Target, the cytochrome b5 heme-binding domain of Xenopus tropicalis neuferricin: GRLMSKEELSVYDGGPGSSGIYLAILGQVFDVHKGSKHYGPGGSYSFFAGKDASRAYMTGDFTEKGLVDDVTELSPLQMLHLHNWLSFYQQNYITIGKLT

Starting nanobody binder, numbered sequentially along its chain: QLQLVESGGGLVQAGGSMRLSCAASGFHNHLFIGWHRQAPGKQRELVAKISRSTTYFDDSVKGRFTISRDNTKNTVYLQMNSLKVEDTAVYYCAADYLGFDDSGAYWGQGTQVTVSS

Co-folded model of the target and the binder:
Amino acid sequence: GRLMSKEELSVYDGGPGSSGIYLAILGQVFDVHKGSKHYGPGGSYSFFAGKDASRAYMTGDFTEKGLVDDVTELSPLQMLHLHNWLSFYQQNYITIGKLT
Amino acid sequence: QLQLVESGGGLVQAGGSMRLSCAASGFHNHLFIGWHRQAPGKQRELVAKISRSTTYFDDSVKGRFTISRDNTKNTVYLQMNSLKVEDTAVYYCAADYLGFDDSGAYWGQGTQVTVSS
Repeated sequence: GRLMSKEELSVYDGGPGSSGIYLAILGQVFDVHKGSKHYGPGGSYSFFAGKDASRAYMTGDFTEKGLVDDVTELSPLQMLHLHNWLSFYQQNYITIGKLT
Repeated sequence: QLQLVESGGGLVQAGGSMRLSCAASGFHNHLFIGWHRQAPGKQRELVAKISRSTTYFDDSVKGRFTISRDNTKNTVYLQMNSLKVEDTAVYYCAADYLGFDDSGAYWGQGTQVTVSS
């Protein structure tokens, strides 16, 4: 799969001029254009587009400070649930690659 | 599969209070659980929703309704105070489904709330 930086990922936020809508979870990048009603402009979860916001899936903090990839403080149970989210994206969306 | 079962609805006088419960069981890939309502002849509208740390309320119910969750029982509660006749509706518990298909959300069967003057 493709390797990309967080900077490159940020371009795929569904905004004007973007090449698409991607998001990452646990460092794996997914094309979520088929879910654009959720992740595209105006969608209720558009804040996930263009970033790895892994922590927010467990905390429910969707502010800028909460939309981060740092999961070091999550409990083992939270990490299990986060892997269930990863599996959900693997089953529902196209895998692009991984973050560097 | 996530199943949602609402309870607590009924008849109440204007100015009164009522608490709705939404018991969740099964698969749990959702970020918010919340309440929608549909009055006769109107479109279903979001009333309130809750994540682990974030709540949202429609302006029409702010200050009168609160939402909470009990993670040990997988239950979300909507406490409705200072009820008005215009709050009369079927109240549905819902959780978002974030796949690309038609469903959009998991829905309960609904519970009737009737506010009499």

All structures and outcomes here are computed predictions, untested by experiment.

## Candidate 1

Is p.His30Ile + p.Phe100Arg a help, a hindrance, or neither for binding? A predicted hindrance, so the start remains the running best. The binder's His30, in CDR1, grazes target Trp85, while its Phe100, in CDR3, rests against target Lys34, Asn92 and Tyr93. The candidate has no reliable pose, leaving the cause of the decline unclear.

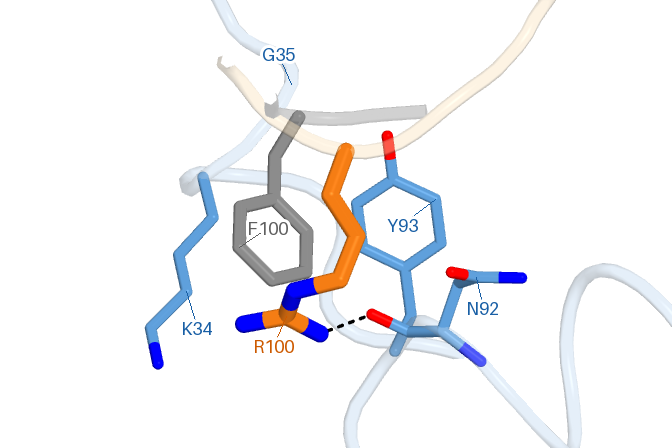
The p.Phe100Arg change, old side chain gray and new orange, with target Lys34, Asn92 and Tyr93 in blue. Dashes in these pictures mark polar contacts in a single prediction; the text follows the consensus of the predictions, so the two can differ.

## Candidate 2

Should you prioritize p.Phe32Trp + p.Ser53Val + p.Asp101Glu? No; predicted binding falls sharply. Binder Phe32 lies against target Tyr45 and Phe62, Ser53 hydrogen-bonds to the target backbone at Thr59 and Gly60, and the backbone of binder Asp101 bonds to target Lys37. No dependable pose emerges. Tryptophan may crowd the aromatic patch, and valine lacks serine's hydroxyl.

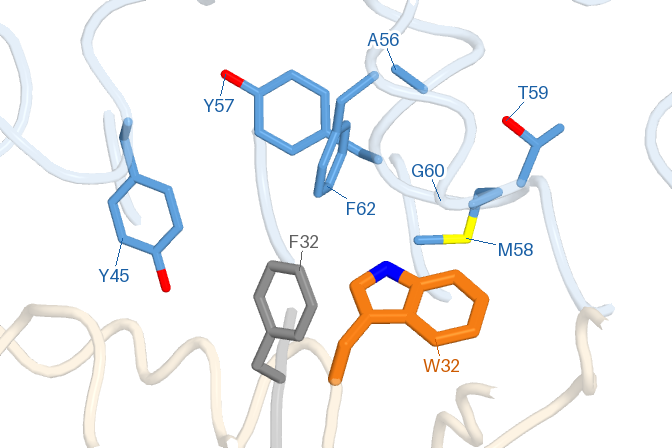
The p.Phe32Trp change with target Tyr45, Tyr57 and Phe62.

## Candidate 3

What does p.Asn29Phe + p.Ser53Ala + p.Gly99Tyr do to affinity? Lowers it, in the prediction. Binder Asn29 touches target Trp85 and hydrogen-bonds to the backbone of target Asn84, while binder Gly99 bonds through its backbone to target His38. The new pose is uncertain, but phenylalanine and alanine both remove polar groups, and tyrosine may not fit where glycine sits.

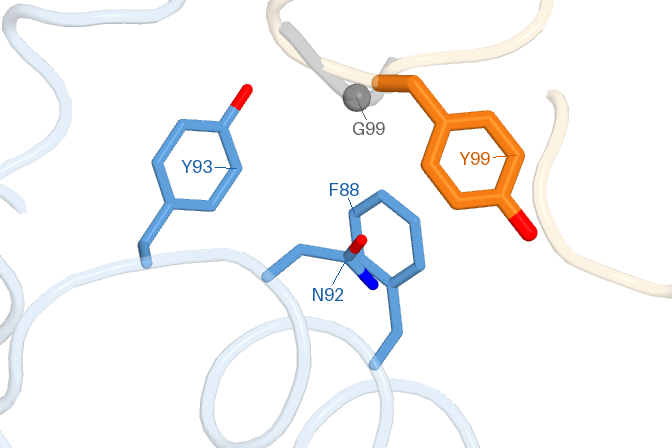
The p.Gly99Tyr change with target Phe88, Asn92 and Tyr93.

## Candidate 4

What is the verdict on p.Ser51Tyr + p.Asp96Gln? A major hindrance to predicted binding. In CDR2, binder Ser51 hydrogen-bonds to the backbone of target Gly60 and touches target Phe62. Binder Asp96 leans on target Tyr45 and hydrogen-bonds to it. The candidate cannot be placed reliably; both bonds may depend on the short reach of the original side chains.

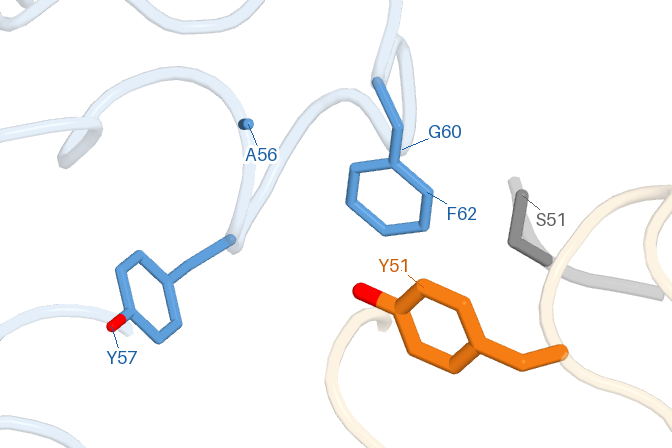
The p.Ser51Tyr change with target Tyr57, Gly60 and Phe62.

## Candidate 5

Does p.Phe32Thr + p.Tyr97Arg deserve priority? No; modelled binding drops steeply. Two binder rings disappear: Phe32, which meets target Tyr45 and Phe62, and Tyr97, which lies on target Phe88 and hydrogen-bonds to target Asn92. The replacements' contacts are uncertain, but a small polar residue and a charged one probably cover these aromatic surfaces less well.

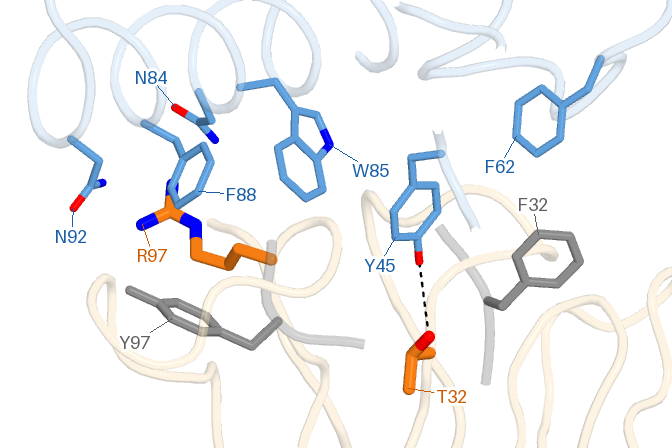
The p.Phe32Thr + p.Tyr97Arg changes with target Tyr45, Phe62, Phe88 and Asn92.

## Candidate 6

How does p.Gly99Lys + p.Asp102Gln affect affinity? It lowers the predicted affinity. Binder Gly99 sits close enough for its backbone to bond to target His38, and binder Asp102 brushes target Lys37. No trustworthy pose results. Adding a positive charge and removing a negative one may be unfavorable near that lysine, and losing glycine may strain the loop.

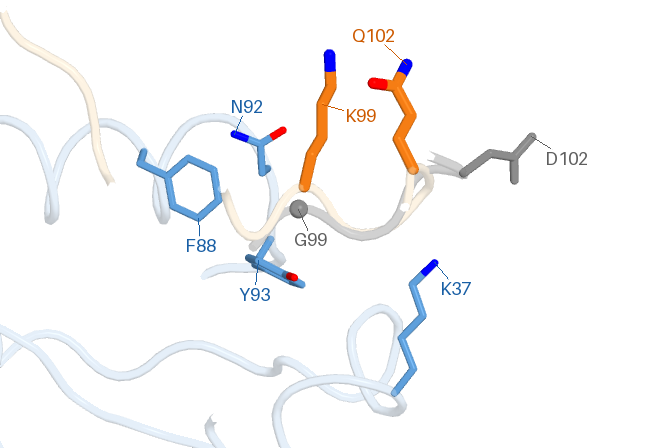
The p.Gly99Lys + p.Asp102Gln changes with target Lys37, Phe88 and Tyr93.

## Candidate 7

Does p.Asn29Tyr + p.Arg52Gly + p.Leu98Phe help or hinder? It greatly hinders computed binding. Binder Leu98 nestles among target His38, Tyr45, Trp85 and Phe88, where a rigid ring may fit poorly. The other changes remove the binder's Arg52 side chain from target Met58 and Thr59, and its Asn29 amide from beside target Asn84. The pose is unresolved, and any of the three could be responsible.

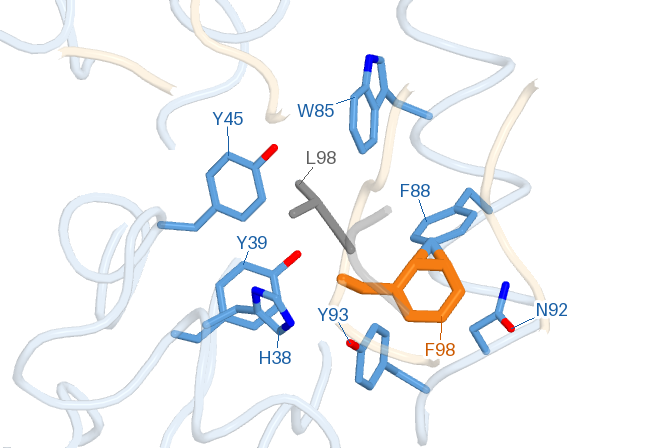
The p.Leu98Phe change with target His38, Tyr45, Trp85 and Phe88.

## Candidate 8

Should you prioritize p.His28Thr + p.His30Ile + p.Phe100Arg? Yes; predicted binding rises greatly, and all three changes enter the running best. Binder Arg100 keeps phenylalanine's contacts with target Lys34 and Tyr93, loses the packing against target Asn92, and bonds through its backbone to Tyr93. Binder Ile30 grazes target Trp85, as histidine does, and binder Leu31 loses contact with target Phe62.

Only p.His28Thr separates this from candidate 1, so it makes the difference in this combination. Neither residue at binder position 28 touches the target steadily, so direct contacts do not explain why. An effect on the shape of CDR1 is possible.

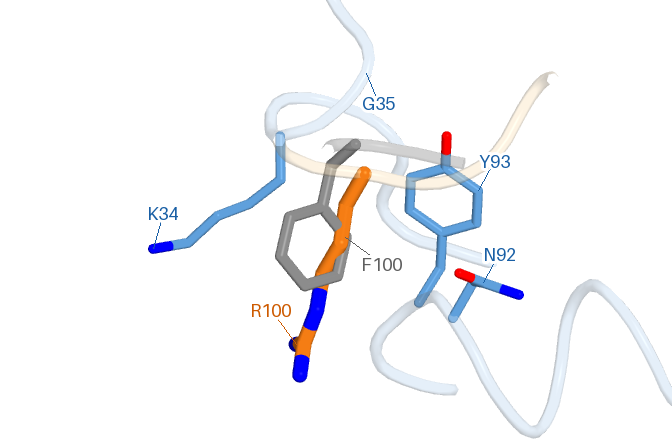
The p.Phe100Arg change with target Lys34, Asn92 and Tyr93.

## Candidate 9

What does p.Leu98Met + p.Gly99Lys do to affinity? Lowers it far below that of the new running best, the prediction says. Binder Leu98 still occupies the target's aromatic cluster, with binder Gly99 skimming target His38, Phe88, Asn92 and Tyr93. No pose is convincing. Methionine is hydrophobic but lacks leucine's branched shape, and lysine may crowd the adjoining surface.

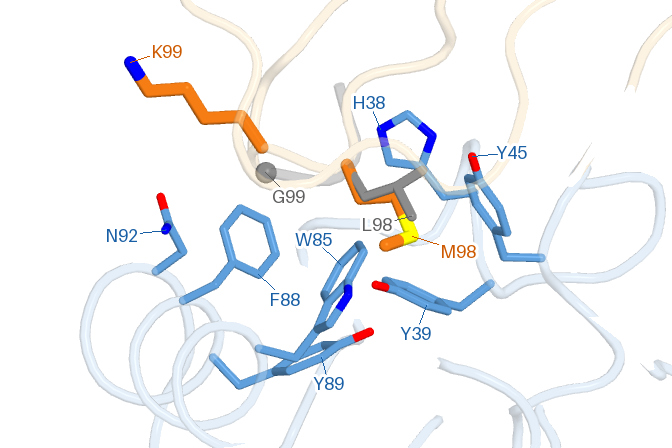
The p.Leu98Met + p.Gly99Lys changes with target His38, Tyr45, Trp85 and Phe88.

## Candidate 10

Is p.Asp96Met + p.Gly99Met a help, a hindrance, or neither? A severe hindrance to modelled binding. Methionine cannot reproduce the hydrogen bond from binder Asp96 to target Tyr45, and at binder position 99 it adds bulk close to the target. Either could unsettle CDR3, though there is no firm pose to confirm it.

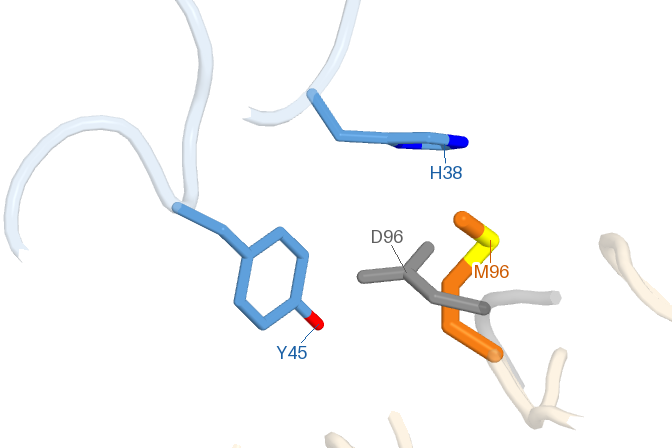
The p.Asp96Met change laid onto the running best's pose, with target His38 and Tyr45.

## Candidate 11

Is p.Gly99Leu + p.Asp101Gln one to prioritize? No; expected binding falls a long way. In this running best, binder Asp101 only brushes target Lys34 and Lys37, although its charge may complement them. The candidate's placement is doubtful. Leucine joins tyrosine, lysine and methionine in suggesting that binder position 99 has little room, but none is tested alone.

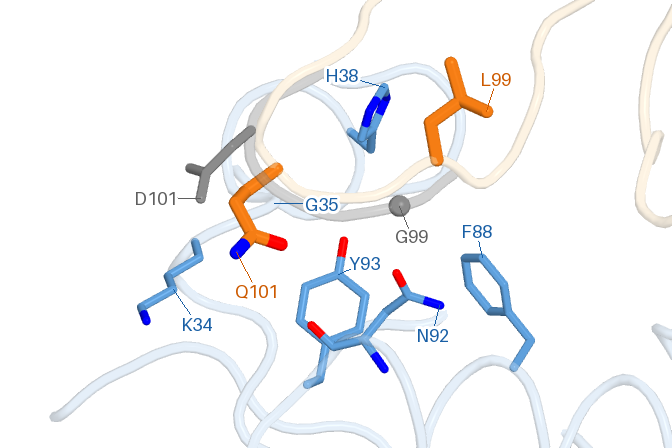
The p.Gly99Leu + p.Asp101Gln changes with target Lys34, His38, Phe88 and Tyr93.

## Candidate 12

What happens to affinity with p.Leu31Ile + p.Asp96Glu + p.Gly99Lys? It is predicted to fall sharply. Binder Leu31 fits among target Tyr45, Phe48, Tyr57 and Trp85. Isoleucine branches closer to the backbone, and glutamate lengthens the acid reaching target Tyr45, so both may spoil a close fit. The pose is unreliable, however, and the lysine alone might account for the loss.

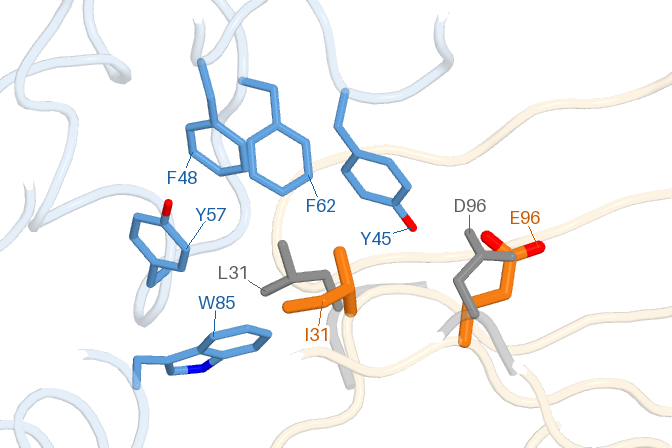
The p.Leu31Ile + p.Asp96Glu changes laid onto the running best's pose, with target Tyr45, Phe48, Tyr57 and Trp85.

## Candidate 13

What is the verdict on p.Phe57Ile + p.Gly104Arg? A help to predicted binding, and both changes join the running best. Binder position 57 has no lasting target contact before or after, and Arg104 gives up glycine's faint touch on target Lys37.

The gains appear elsewhere in the binder: Leu31 regains target Phe62, Ser51 bonds to the backbone of target Gly60, and the Arg100 backbone bonds to target Asn92. The changes may act indirectly by positioning the loops, and neither can be credited alone.

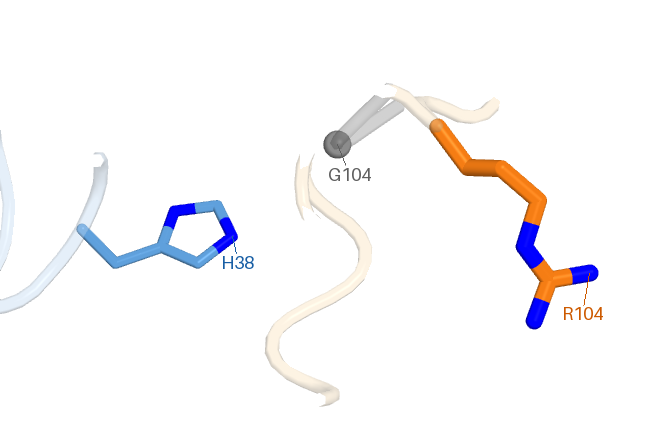
The p.Gly104Arg change with target His38.

## Candidate 14

Should p.Asn29Gly + p.Ser51Gly + p.Leu98Met take priority? No; computed binding drops heavily. Binder Asn29 now rests on target Trp85 and Phe88, and binder Ser51 meets target Gly60 and Phe62. Glycines remove those side chains and may loosen both loops, while methionine may fill the aromatic cluster less snugly than Leu98. The new contacts cannot be established.

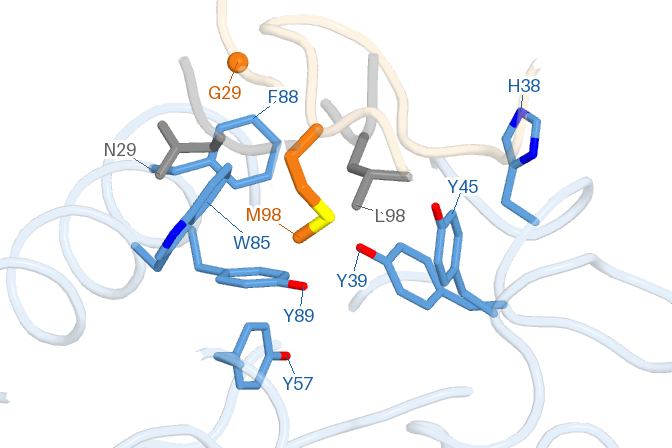
The p.Asn29Gly + p.Leu98Met changes with target His38, Tyr45, Trp85 and Phe88.

## Candidate 15

What does p.Arg52Leu + p.Arg100Ser + p.Asp102Gln do to affinity? Lowers it greatly, by prediction. In the binder, Arg52 touches target Thr59, Arg100 lies along target Lys34 and bonds to the backbone of target Gln91, and Asp102 now bonds to the backbone of target Lys37. No clear pose emerges. Serine probably lacks the necessary reach, and glutamine may not reproduce aspartate's bond.

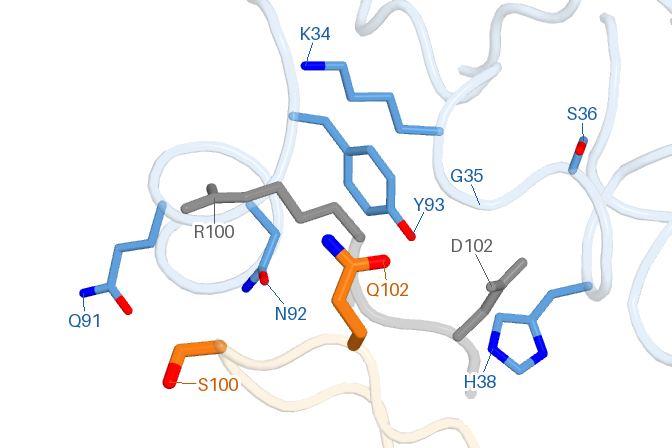
The p.Arg100Ser + p.Asp102Gln changes laid onto the running best's pose, with target Lys34, His38, Gln91 and Asn92.

## Candidate 16

Does p.Ser51Asn + p.Arg52Leu help or hinder? It strongly hinders predicted binding, and the pose shifts. Binder Asn51 bonds to the target backbone at Met58 instead of Gly60, and binder Leu52 meets target His81 instead of Thr59. Binder Phe32 gains contacts with target Met58, Thr59 and Gly60, but binder Asn29 loses target Trp85 and Phe88, and binder Leu31 loses target Tyr45. The new contacts apparently do not make up for the lost aromatic packing.

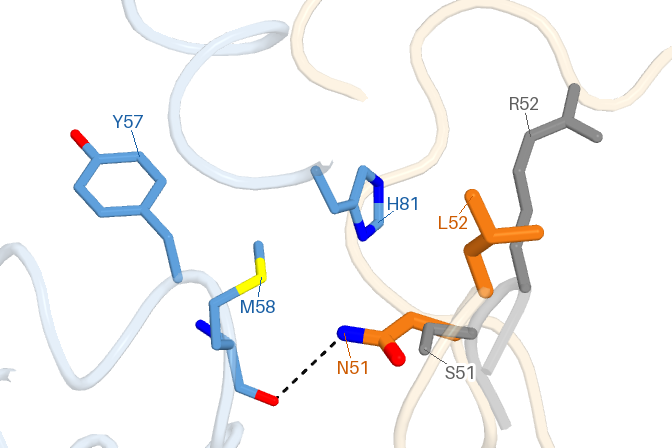
The p.Ser51Asn + p.Arg52Leu changes, with the old binder laid onto the new pose, beside target Tyr57, Met58 and His81.

## Candidate 17

Should you prioritize p.Ser53Thr + p.Thr54Asn + p.Asp102Gln? No; predicted binding falls steeply. Binder Ser53 hydrogen-bonds to the target backbone at Thr59, Gly60 and Asp61, and binder Thr54 also bonds to Gly60. The replacements remain polar but may miss the required geometry, while replacing binder Asp102 risks its bond to target Lys37. Without a secure pose, these remain inferences.

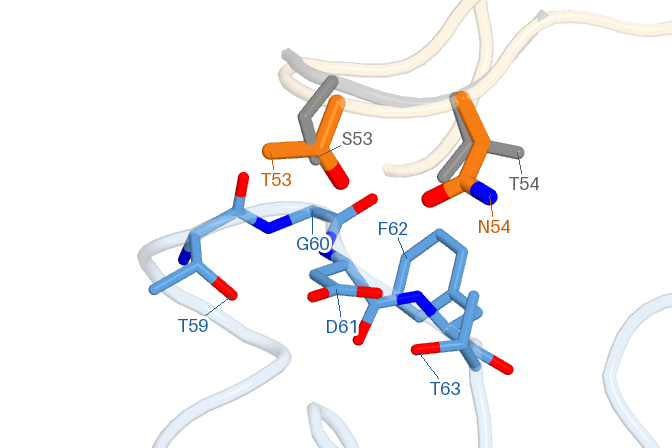
The p.Ser53Thr + p.Thr54Asn changes laid onto the running best's pose, with target Thr59, Gly60 and Asp61.

## What the predictions favor

Candidate 13 is best overall, ranking far above the start with a confidently predicted interface. It carries p.His28Thr + p.His30Ile + p.Phe57Ile + p.Phe100Arg + p.Gly104Arg.

Its sequence: QLQLVESGGGLVQAGGSMRLSCAASGFTNILFIGWHRQAPGKQRELVAKISRSTTYIDDSVKGRFTISRDNTKNTVYLQMNSLKVEDTAVYYCAADYLGRDDSRAYWGQGTQVTVSS

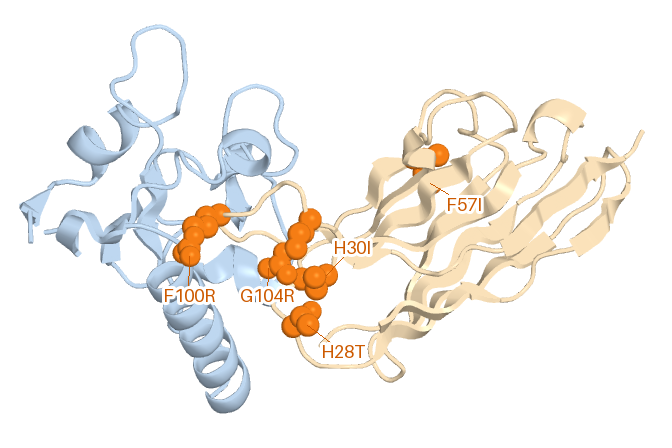
The whole final complex, target pale blue and binder pale orange, with side chains that differ from the start as orange spheres.

The predictions favor a binder that covers the target's aromatic surface, especially Tyr45, Phe62, Trp85 and Phe88, using leucines at 31 and 98, rings at 32 and 97, and asparagine at 29. Small hydroxyl-bearing residues at binder positions 51, 53 and 54 suit the target backbone around Gly60, with binder Arg52 alongside. In CDR3, Asp96 bonds to target Tyr45, Gly99 allows a close approach, and Arg100 and Asp102 reach the target backbone. Binder Thr28, and Ile57 with Arg104, are favored despite making no steady contact.

Because the changes come in groups, advice on single positions is tentative. The predictions disfavor combinations that add bulk at binder position 99, reshape the two leucines, replace the rings at 32 and 97 or the aspartates at 96 and 102, or alter the small hydrogen-bonding residues of CDR2, even with chemically similar side chains.